Side-chain swaps in a nanobody designed against a TGS domain-containing protein

The target is a bacterial TGS domain-containing protein, with the sequence: MKDLGMEDSGLNKLIVAGYKLLNLVTYFTSGLQETRAWTVTKGTKGPDAAGVIHTDFVKGYIKADVVNWKDFVENGGWNGIKGTGKMRLEGKEYIVEDGDVVYFHVAT

The starting nanobody, numbered sequentially along its chain, is: DVQLQESGGGLVQAGGSLRLSCAASGSISNLFAIGWWRQAPGKEREFVARIFSIGFIDLADSVKGRFTISIDSAENTLALQMNRLKPEDTAVYYCFALVGDSYWGQGTQVTVSS

In silico complex, binder last:
Amino acid sequence: MKDLGMEDSGLNKLIVAGYKLLNLVTYFTSGLQETRAWTVTKGTKGPDAAGVIHTDFVKGYIKADVVNWKDFVENGGWNGIKGTGKMRLEGKEYIVEDGDVVYFHVAT
Amino acid sequence: DVQLQESGGGLVQAGGSLRLSCAASGSISNLFAIGWWRQAPGKEREFVARIFSIGFIDLADSVKGRFTISIDSAENTLALQMNRLKPEDTAVYYCFALVGDSYWGQGTQVTVSS
Repeated sequence: MKDLGMEDSGLNKLIVAGYKLLNLVTYFTSGLQETRAWTVTKGTKGPDAAGVIHTDFVKGYIKADVVNWKDFVENGGWNGIKGTGKMRLEGKEYIVEDGDVVYFHVAT
Repeated sequence: DVQLQESGGGLVQAGGSLRLSCAASGSISNLFAIGWWRQAPGKEREFVARIFSIGFIDLADSVKGRFTISIDSAENTLALQMNRLKPEDTAVYYCFALVGDSYWGQGTQVTVSS
């Protein structure tokens, strides 16, 4: 693990480089149990992105809370982001973007 | 909830070294980020170092070249190796984790004497 050459956001640089090569984007889920990184193709919509976690989530998709990872980190997570205006609510036409931290609301 | 417990603080002469450890109750690989902040008397808590779950490291400018942050996966601990310590490094050092929300340890005192 290198510590001295990464004073800027190394996560952002790696996301950009990897996505260009593979036409992929990465989003995160971060809840009480764990944080996971999930990979989908560029252009994937919210329901299909939720389906990567569990196939039942495609049909059950209602909406998603979405925030950029930088804002998520800077504001200390979901409770800290409340009221900042940086979290957005996304319906079924949401297109996943690199570095999104997402909480899916699904009916199951 | 993630529980964090720091250890390794103490008194050291300027130019010396200390190694702090932080034990986490859940697997460190499940966290968004884990790291260290510090607070000197009369000052605001300030960022020191952190590791993101995907392996990137972020260090405050004031500690670059002197401090190294690492994870011991087998022991499920975060470490901060502090070298060439200065009196201005004197502070309570807090372990910090982000997973959904933020979690803090109780802190460990580091005192650097001239």

Every structure and binding effect described here is predicted by computation, and none is measured.

The first round tests p.Phe32Leu in the binder's CDR1, and what it produces is much weaker predicted binding. Phe32 rests against the target's Phe28, Thr35, Phe72, Val73 and Val101, a largely hydrophobic patch spanning strands and a helix, and its backbone hydrogen-bonds to Thr35. The leucine variant cannot be placed reliably on the target. Leucine is also hydrophobic, so the ring's size and shape probably matter.

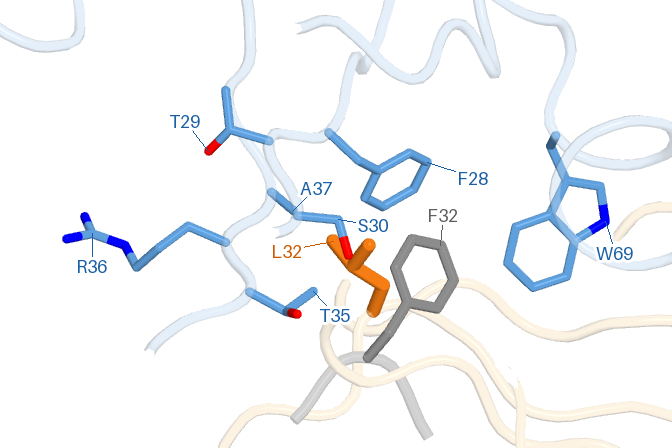
Close-up of p.Phe32Leu near target Phe28, Thr35 and Trp69, with the old side chain gray, the new one orange and target residues blue. These views use one predicted model apiece and draw its polar contacts as dashes; some don't hold up in repeat predictions, and the text doesn't count them.

Once p.Gly100Arg is introduced into CDR3 of the starting design, the binder is predicted to bind far more loosely. The backbone of Gly100 hydrogen-bonds to the target's Ser30 and to the backbone of Trp78. With arginine, no dependable binding position emerges. The main chain may sit too close to the target to leave room for a side chain.

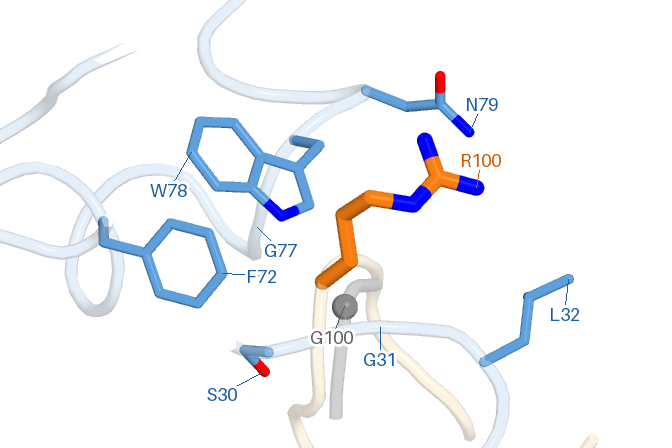
The p.Gly100Arg variant overlaid on the earlier pose, near target Ser30, Gly31 and Trp78.

Following p.Leu59Thr in CDR2, predicted binding is essentially unaltered. Neither residue makes lasting contact with the target, which may explain the tolerance. Elsewhere, the binder's Ser102 settles against target Gly76 without evident benefit, and the starting design remains the best design so far.

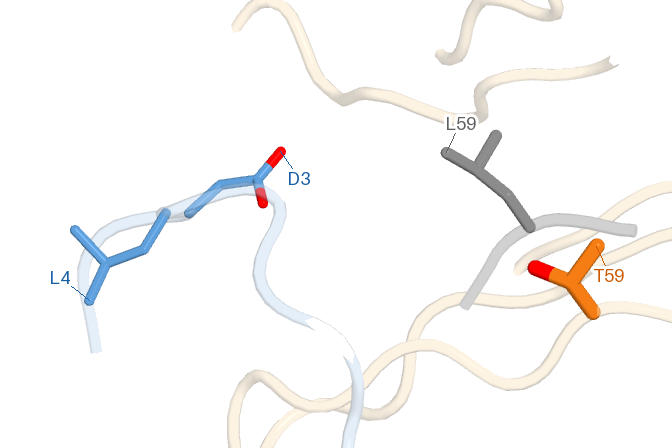
The p.Leu59Thr swap, shown with target Asp3 and Leu4.

What p.Phe32Thr produces is a large drop in predicted binding. The ring's contacts with the hydrophobic patch give way to an uncertain placement of the binder. Threonine is short and partly polar, and is unlikely to reach across from target Phe28 to Phe72 as phenylalanine does.

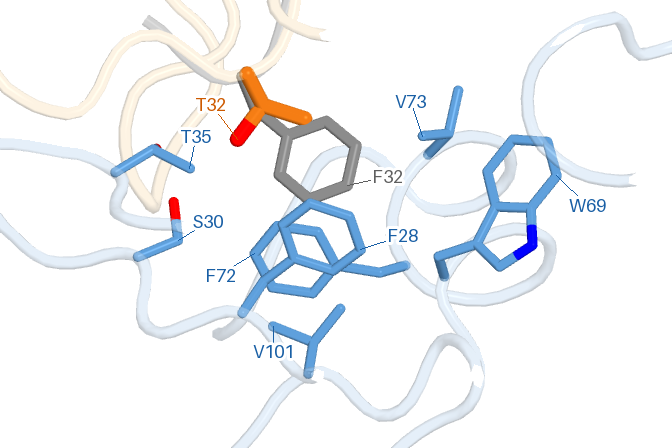
The p.Phe32Thr variant overlaid on the earlier pose, among target Phe28, Thr35, Phe72 and Val73.

With p.Asp101Arg in CDR3, the binder is expected to hold the target much more loosely. Asp101 lies against target Asn79 and hydrogen-bonds both to that residue and to the backbones of Trp78 and Asn79, at the start of a helix. The arginine variant has no reliable bound arrangement. Exposed backbone NH groups at a helix start favor a short, negatively charged acceptor, so a long, positive donor is plausibly a poor match.

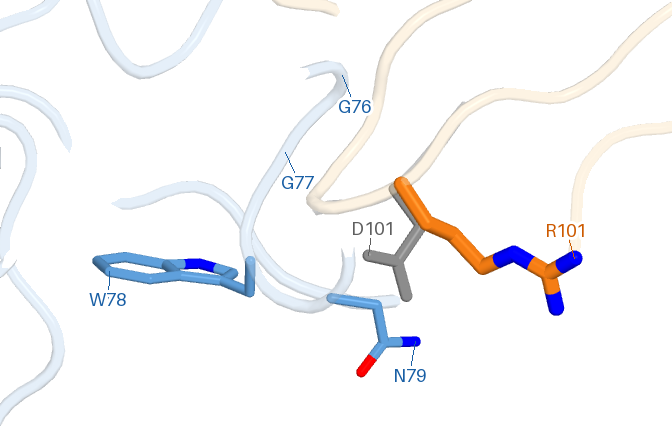
The p.Asp101Arg variant overlaid on the earlier pose, beside target Gly77, Trp78 and Asn79.

Following p.Phe32Gly, predicted binding is sharply reduced. The swap removes the whole side chain that meets the hydrophobic patch, and the binder's position becomes uncertain. Glycine could still make the backbone hydrogen bond to target Thr35, which suggests that this bond cannot stand in for the ring.

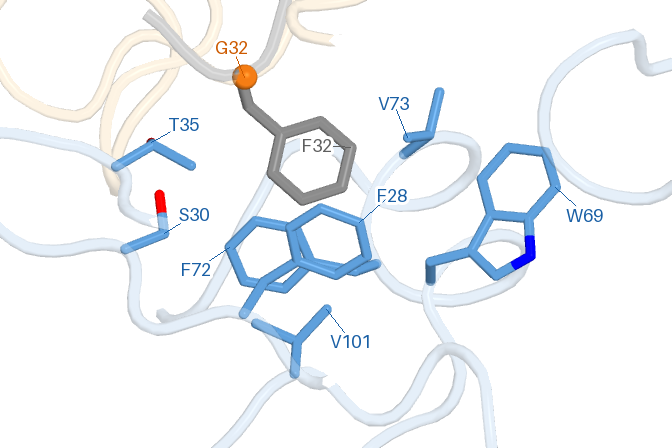
The p.Phe32Gly variant overlaid on the earlier pose, facing target Phe28, Phe72, Val73 and Val101.

The next round tests p.Asp58Met in CDR2, and what it produces is far weaker modelled binding. Asp58 only grazes the target's Met6, yet the methionine variant cannot be positioned with confidence. The contacts do not explain so large a loss.

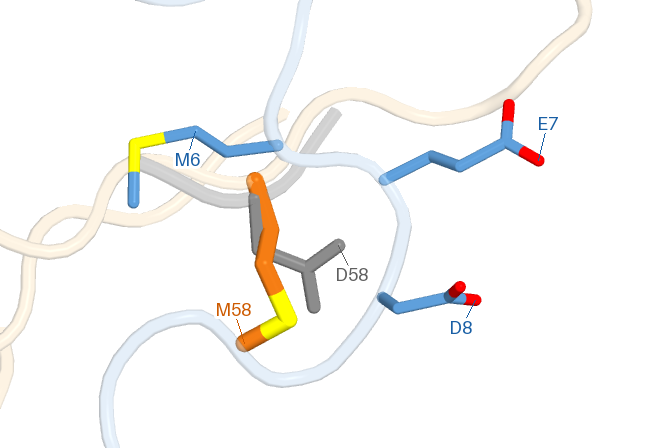
The p.Asp58Met variant overlaid on the earlier pose, near target Met6, Glu7 and Asp8.

Once p.Gly100Ala is made, the binder is predicted to bind much more loosely. Glycine's backbone bonds to target Ser30 and Trp78 are replaced by no trustworthy arrangement. Alanine adds only a methyl group, so the loop may need either the close approach or the backbone angles that glycine allows.

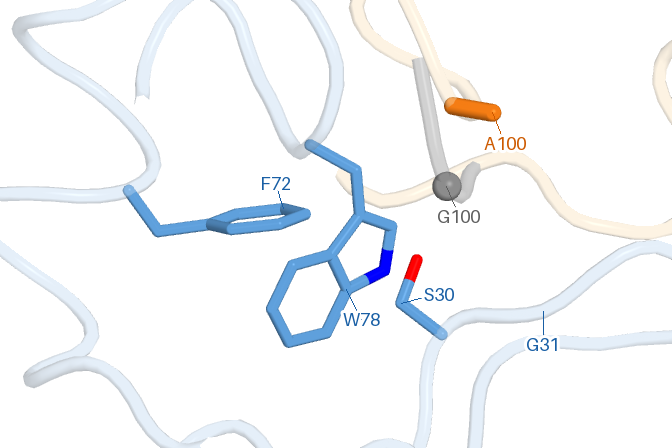
The p.Gly100Ala swap, shown with target Ser30, Gly31, Phe72 and Trp78.

Following p.Asp101His, predicted binding is reduced, though less severely than with arginine. Here too the binder lacks a well-defined position, where aspartate gives hydrogen bonds to target Trp78 and Asn79. Histidine can accept a hydrogen bond, but its bulkier, usually neutral ring probably cannot reproduce the carboxylate's fit. The starting design is still the best design so far.

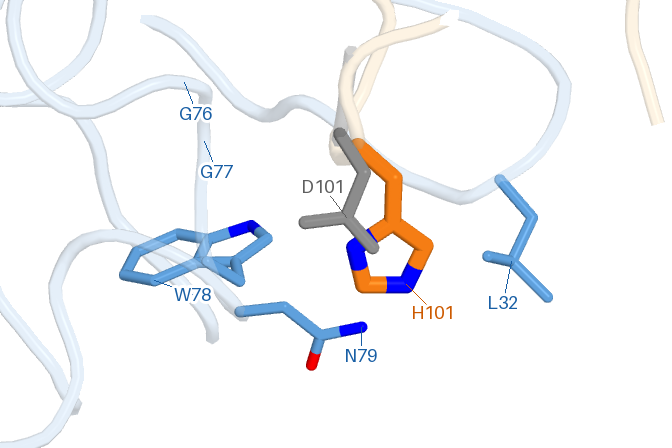
The p.Asp101His swap, shown with target Leu32, Trp78 and Asn79.

What p.Asn30Lys in CDR1 produces is tighter predicted binding. Like the asparagine, Lys30 leans on the target's Glu34 and forms a main-chain hydrogen bond with Thr35 in the same strand. The contacts therefore do not account for the gain. Attraction between the lysine and Glu34 is a possible cause, although no salt bridge appears. The swap is carried forward in the new best design so far.

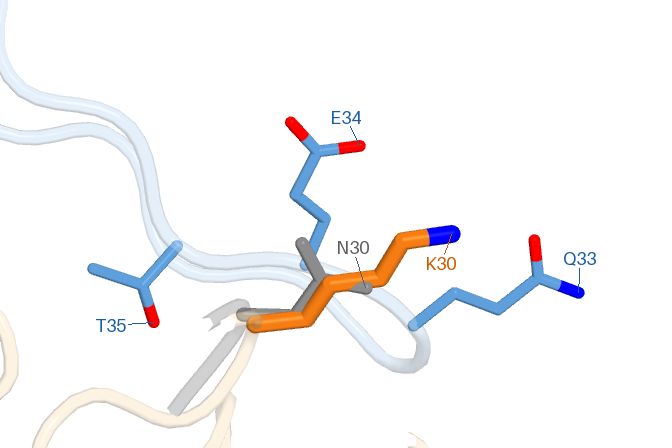
The p.Asn30Lys swap, beside target Gln33, Glu34 and Thr35.

When p.Gly100Val is added to the Lys30 design, the binder is expected to bind far more loosely. In that design, the Gly100 backbone hydrogen-bonds to target Ser30, Gly31 and Trp78, whereas the valine variant has no dependable placement. Arginine, alanine and valine differ widely in size and charge, so their shared difficulty is probably having a side chain at all.

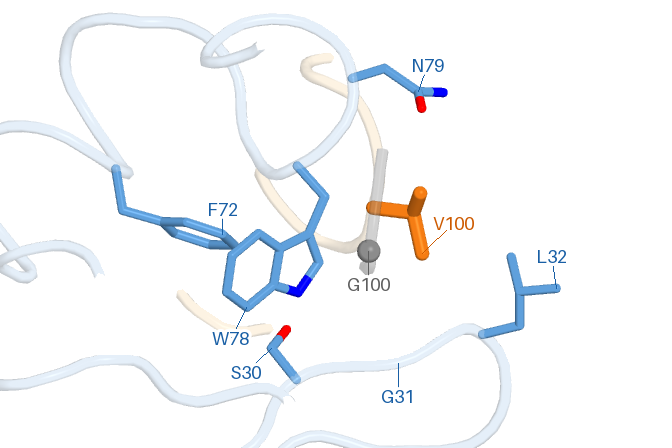
The p.Gly100Val swap, shown with target Ser30, Gly31 and Trp78.

Following p.Val99Thr in CDR3 of the Lys30 design, predicted binding is enhanced. Val99 simply rests on target Glu34. Thr99 lies against Gln33 and hydrogen-bonds to the backbones of Gly31, Glu34 and Thr35, as well as to the Thr35 side chain. Threonine keeps valine's branched shape but trades a methyl for a hydroxyl, which appears to suit the polar groups lining this target loop and strand.

The binder also shifts on the target. Its Asp101 now touches target Leu32 and its Tyr103 hydrogen-bonds to the Leu32 backbone, while its Phe32 loses the backbone bond to Thr35. The design with Lys30 and Thr99 becomes the best design so far.

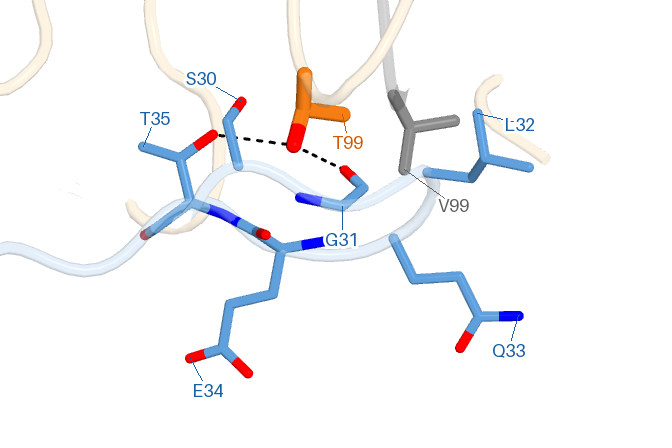
The p.Val99Thr swap, beside target Gly31, Gln33, Glu34 and Thr35.

What p.Leu98Phe in CDR3 produces, relative to that design, is much weaker predicted binding. Leu98 sits against the target's Phe72, Val73 and Gly76, where a helix runs into a loop. Phenylalanine keeps these contacts and also reaches Gly77. However, the binder's Asp101 loses its close contact with target Leu32 and Asn79 and its hydrogen bond to the Asn79 backbone. The ring may displace CDR3, costing more than the added contact is worth.

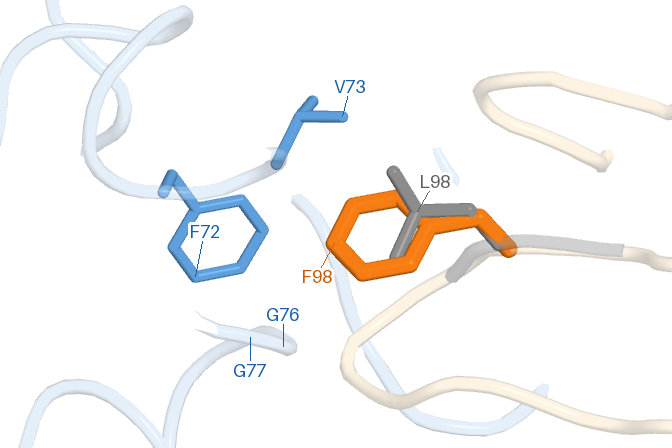
The p.Leu98Phe swap, with the old binder overlaid on the new pose, beside target Phe72, Val73, Gly76 and Gly77.

With p.Ser53His in CDR2, the binder is predicted to bind about as well as the best design so far. Ser53 has no persistent contact with the target, whereas histidine rests on target Thr35, and the binder's Phe32 regains its backbone bond to that residue. These additions bring no clear advantage, and the swap is not kept.

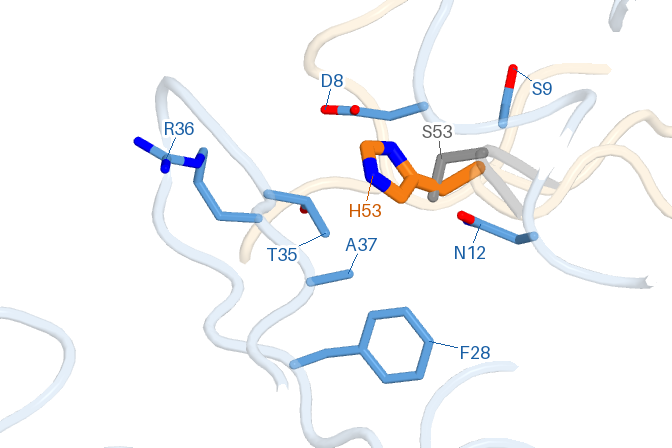
The p.Ser53His swap, shown with target Phe28, Thr35, Arg36 and Ala37.

Following p.Phe32Tyr, predicted binding is greatly reduced. Tyrosine retains the ring that meets target Phe28, Thr35, Phe72, Val73 and Val101, yet the variant cannot be placed reliably. Its hydroxyl may be crowded or buried without a partner. Together with the leucine, threonine and glycine results, this suggests a site closely matched to phenylalanine.

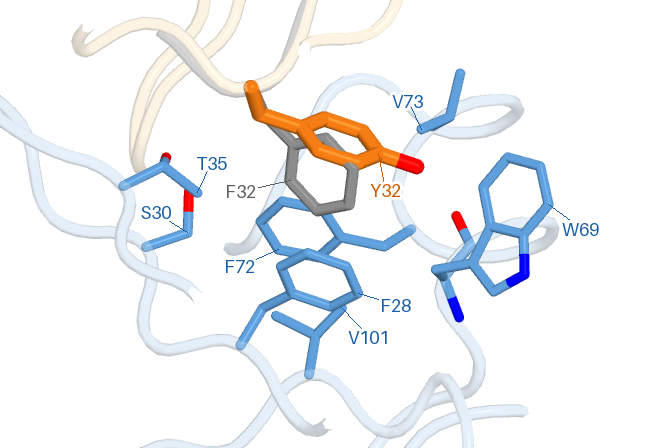
The p.Phe32Tyr variant overlaid on the earlier pose, among target Phe28, Phe72, Val73 and Val101.

What p.Leu98His produces is a large loss of predicted binding. Leucine's fit against target Phe72, Val73 and Gly76 gives way to an uncertain binding position. Histidine brings polarity to a nonpolar surface and, like phenylalanine, a flat, rigid ring where a branched aliphatic side chain seems to fit better.

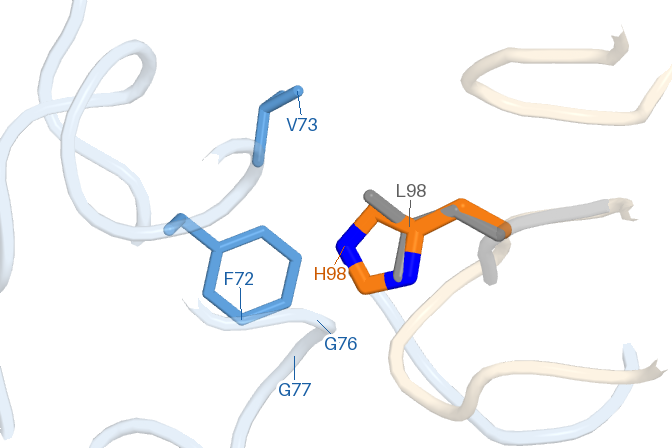
The p.Leu98His variant overlaid on the earlier pose, beside target Phe72, Val73 and Gly76.

The best design overall carries p.Asn30Lys and p.Val99Thr. It is predicted to bind far better than the starting design, with moderate confidence in the modelled interface. Its sequence is: DVQLQESGGGLVQAGGSLRLSCAASGSISKLFAIGWWRQAPGKEREFVARIFSIGFIDLADSVKGRFTISIDSAENTLALQMNRLKPEDTAVYYCFALTGDSYWGQGTQVTVSS

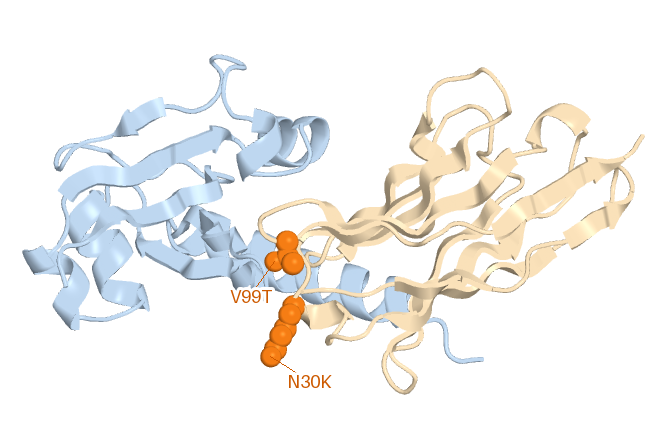
The whole final complex, with the target pale blue, the binder pale orange and the changed side chains, Lys30 and Thr99, as orange spheres.

Against this target, the predictions favor a close hydrophobic fit beside a network of backbone hydrogen bonds. The hydrophobic part calls for phenylalanine at binder position 32 and leucine at 98, both meeting target Phe72 and Val73. The binder's Phe52, which is not varied, adds contact with target Trp69 and Val73.

For the polar part, the predictions favor threonine at binder position 99 to engage the target backbone from Gly31 to Thr35, glycine at 100 to approach Ser30 and Trp78, and aspartate at 101 to meet Trp78 and Asn79. The binder's Ser102 and Tyr103, also unvaried, extend this network to target Gly76 and Leu32. Lysine is preferred to asparagine at binder position 30, beside target Glu34.

The predictions argue against smaller or hydroxyl-bearing replacements for the binder's Phe32, rings at 98, any side chain at 100, and arginine or histidine at 101. Methionine at 58 is also disfavored, for reasons that remain unclear, while the swaps tried at 53 and 59 make little difference.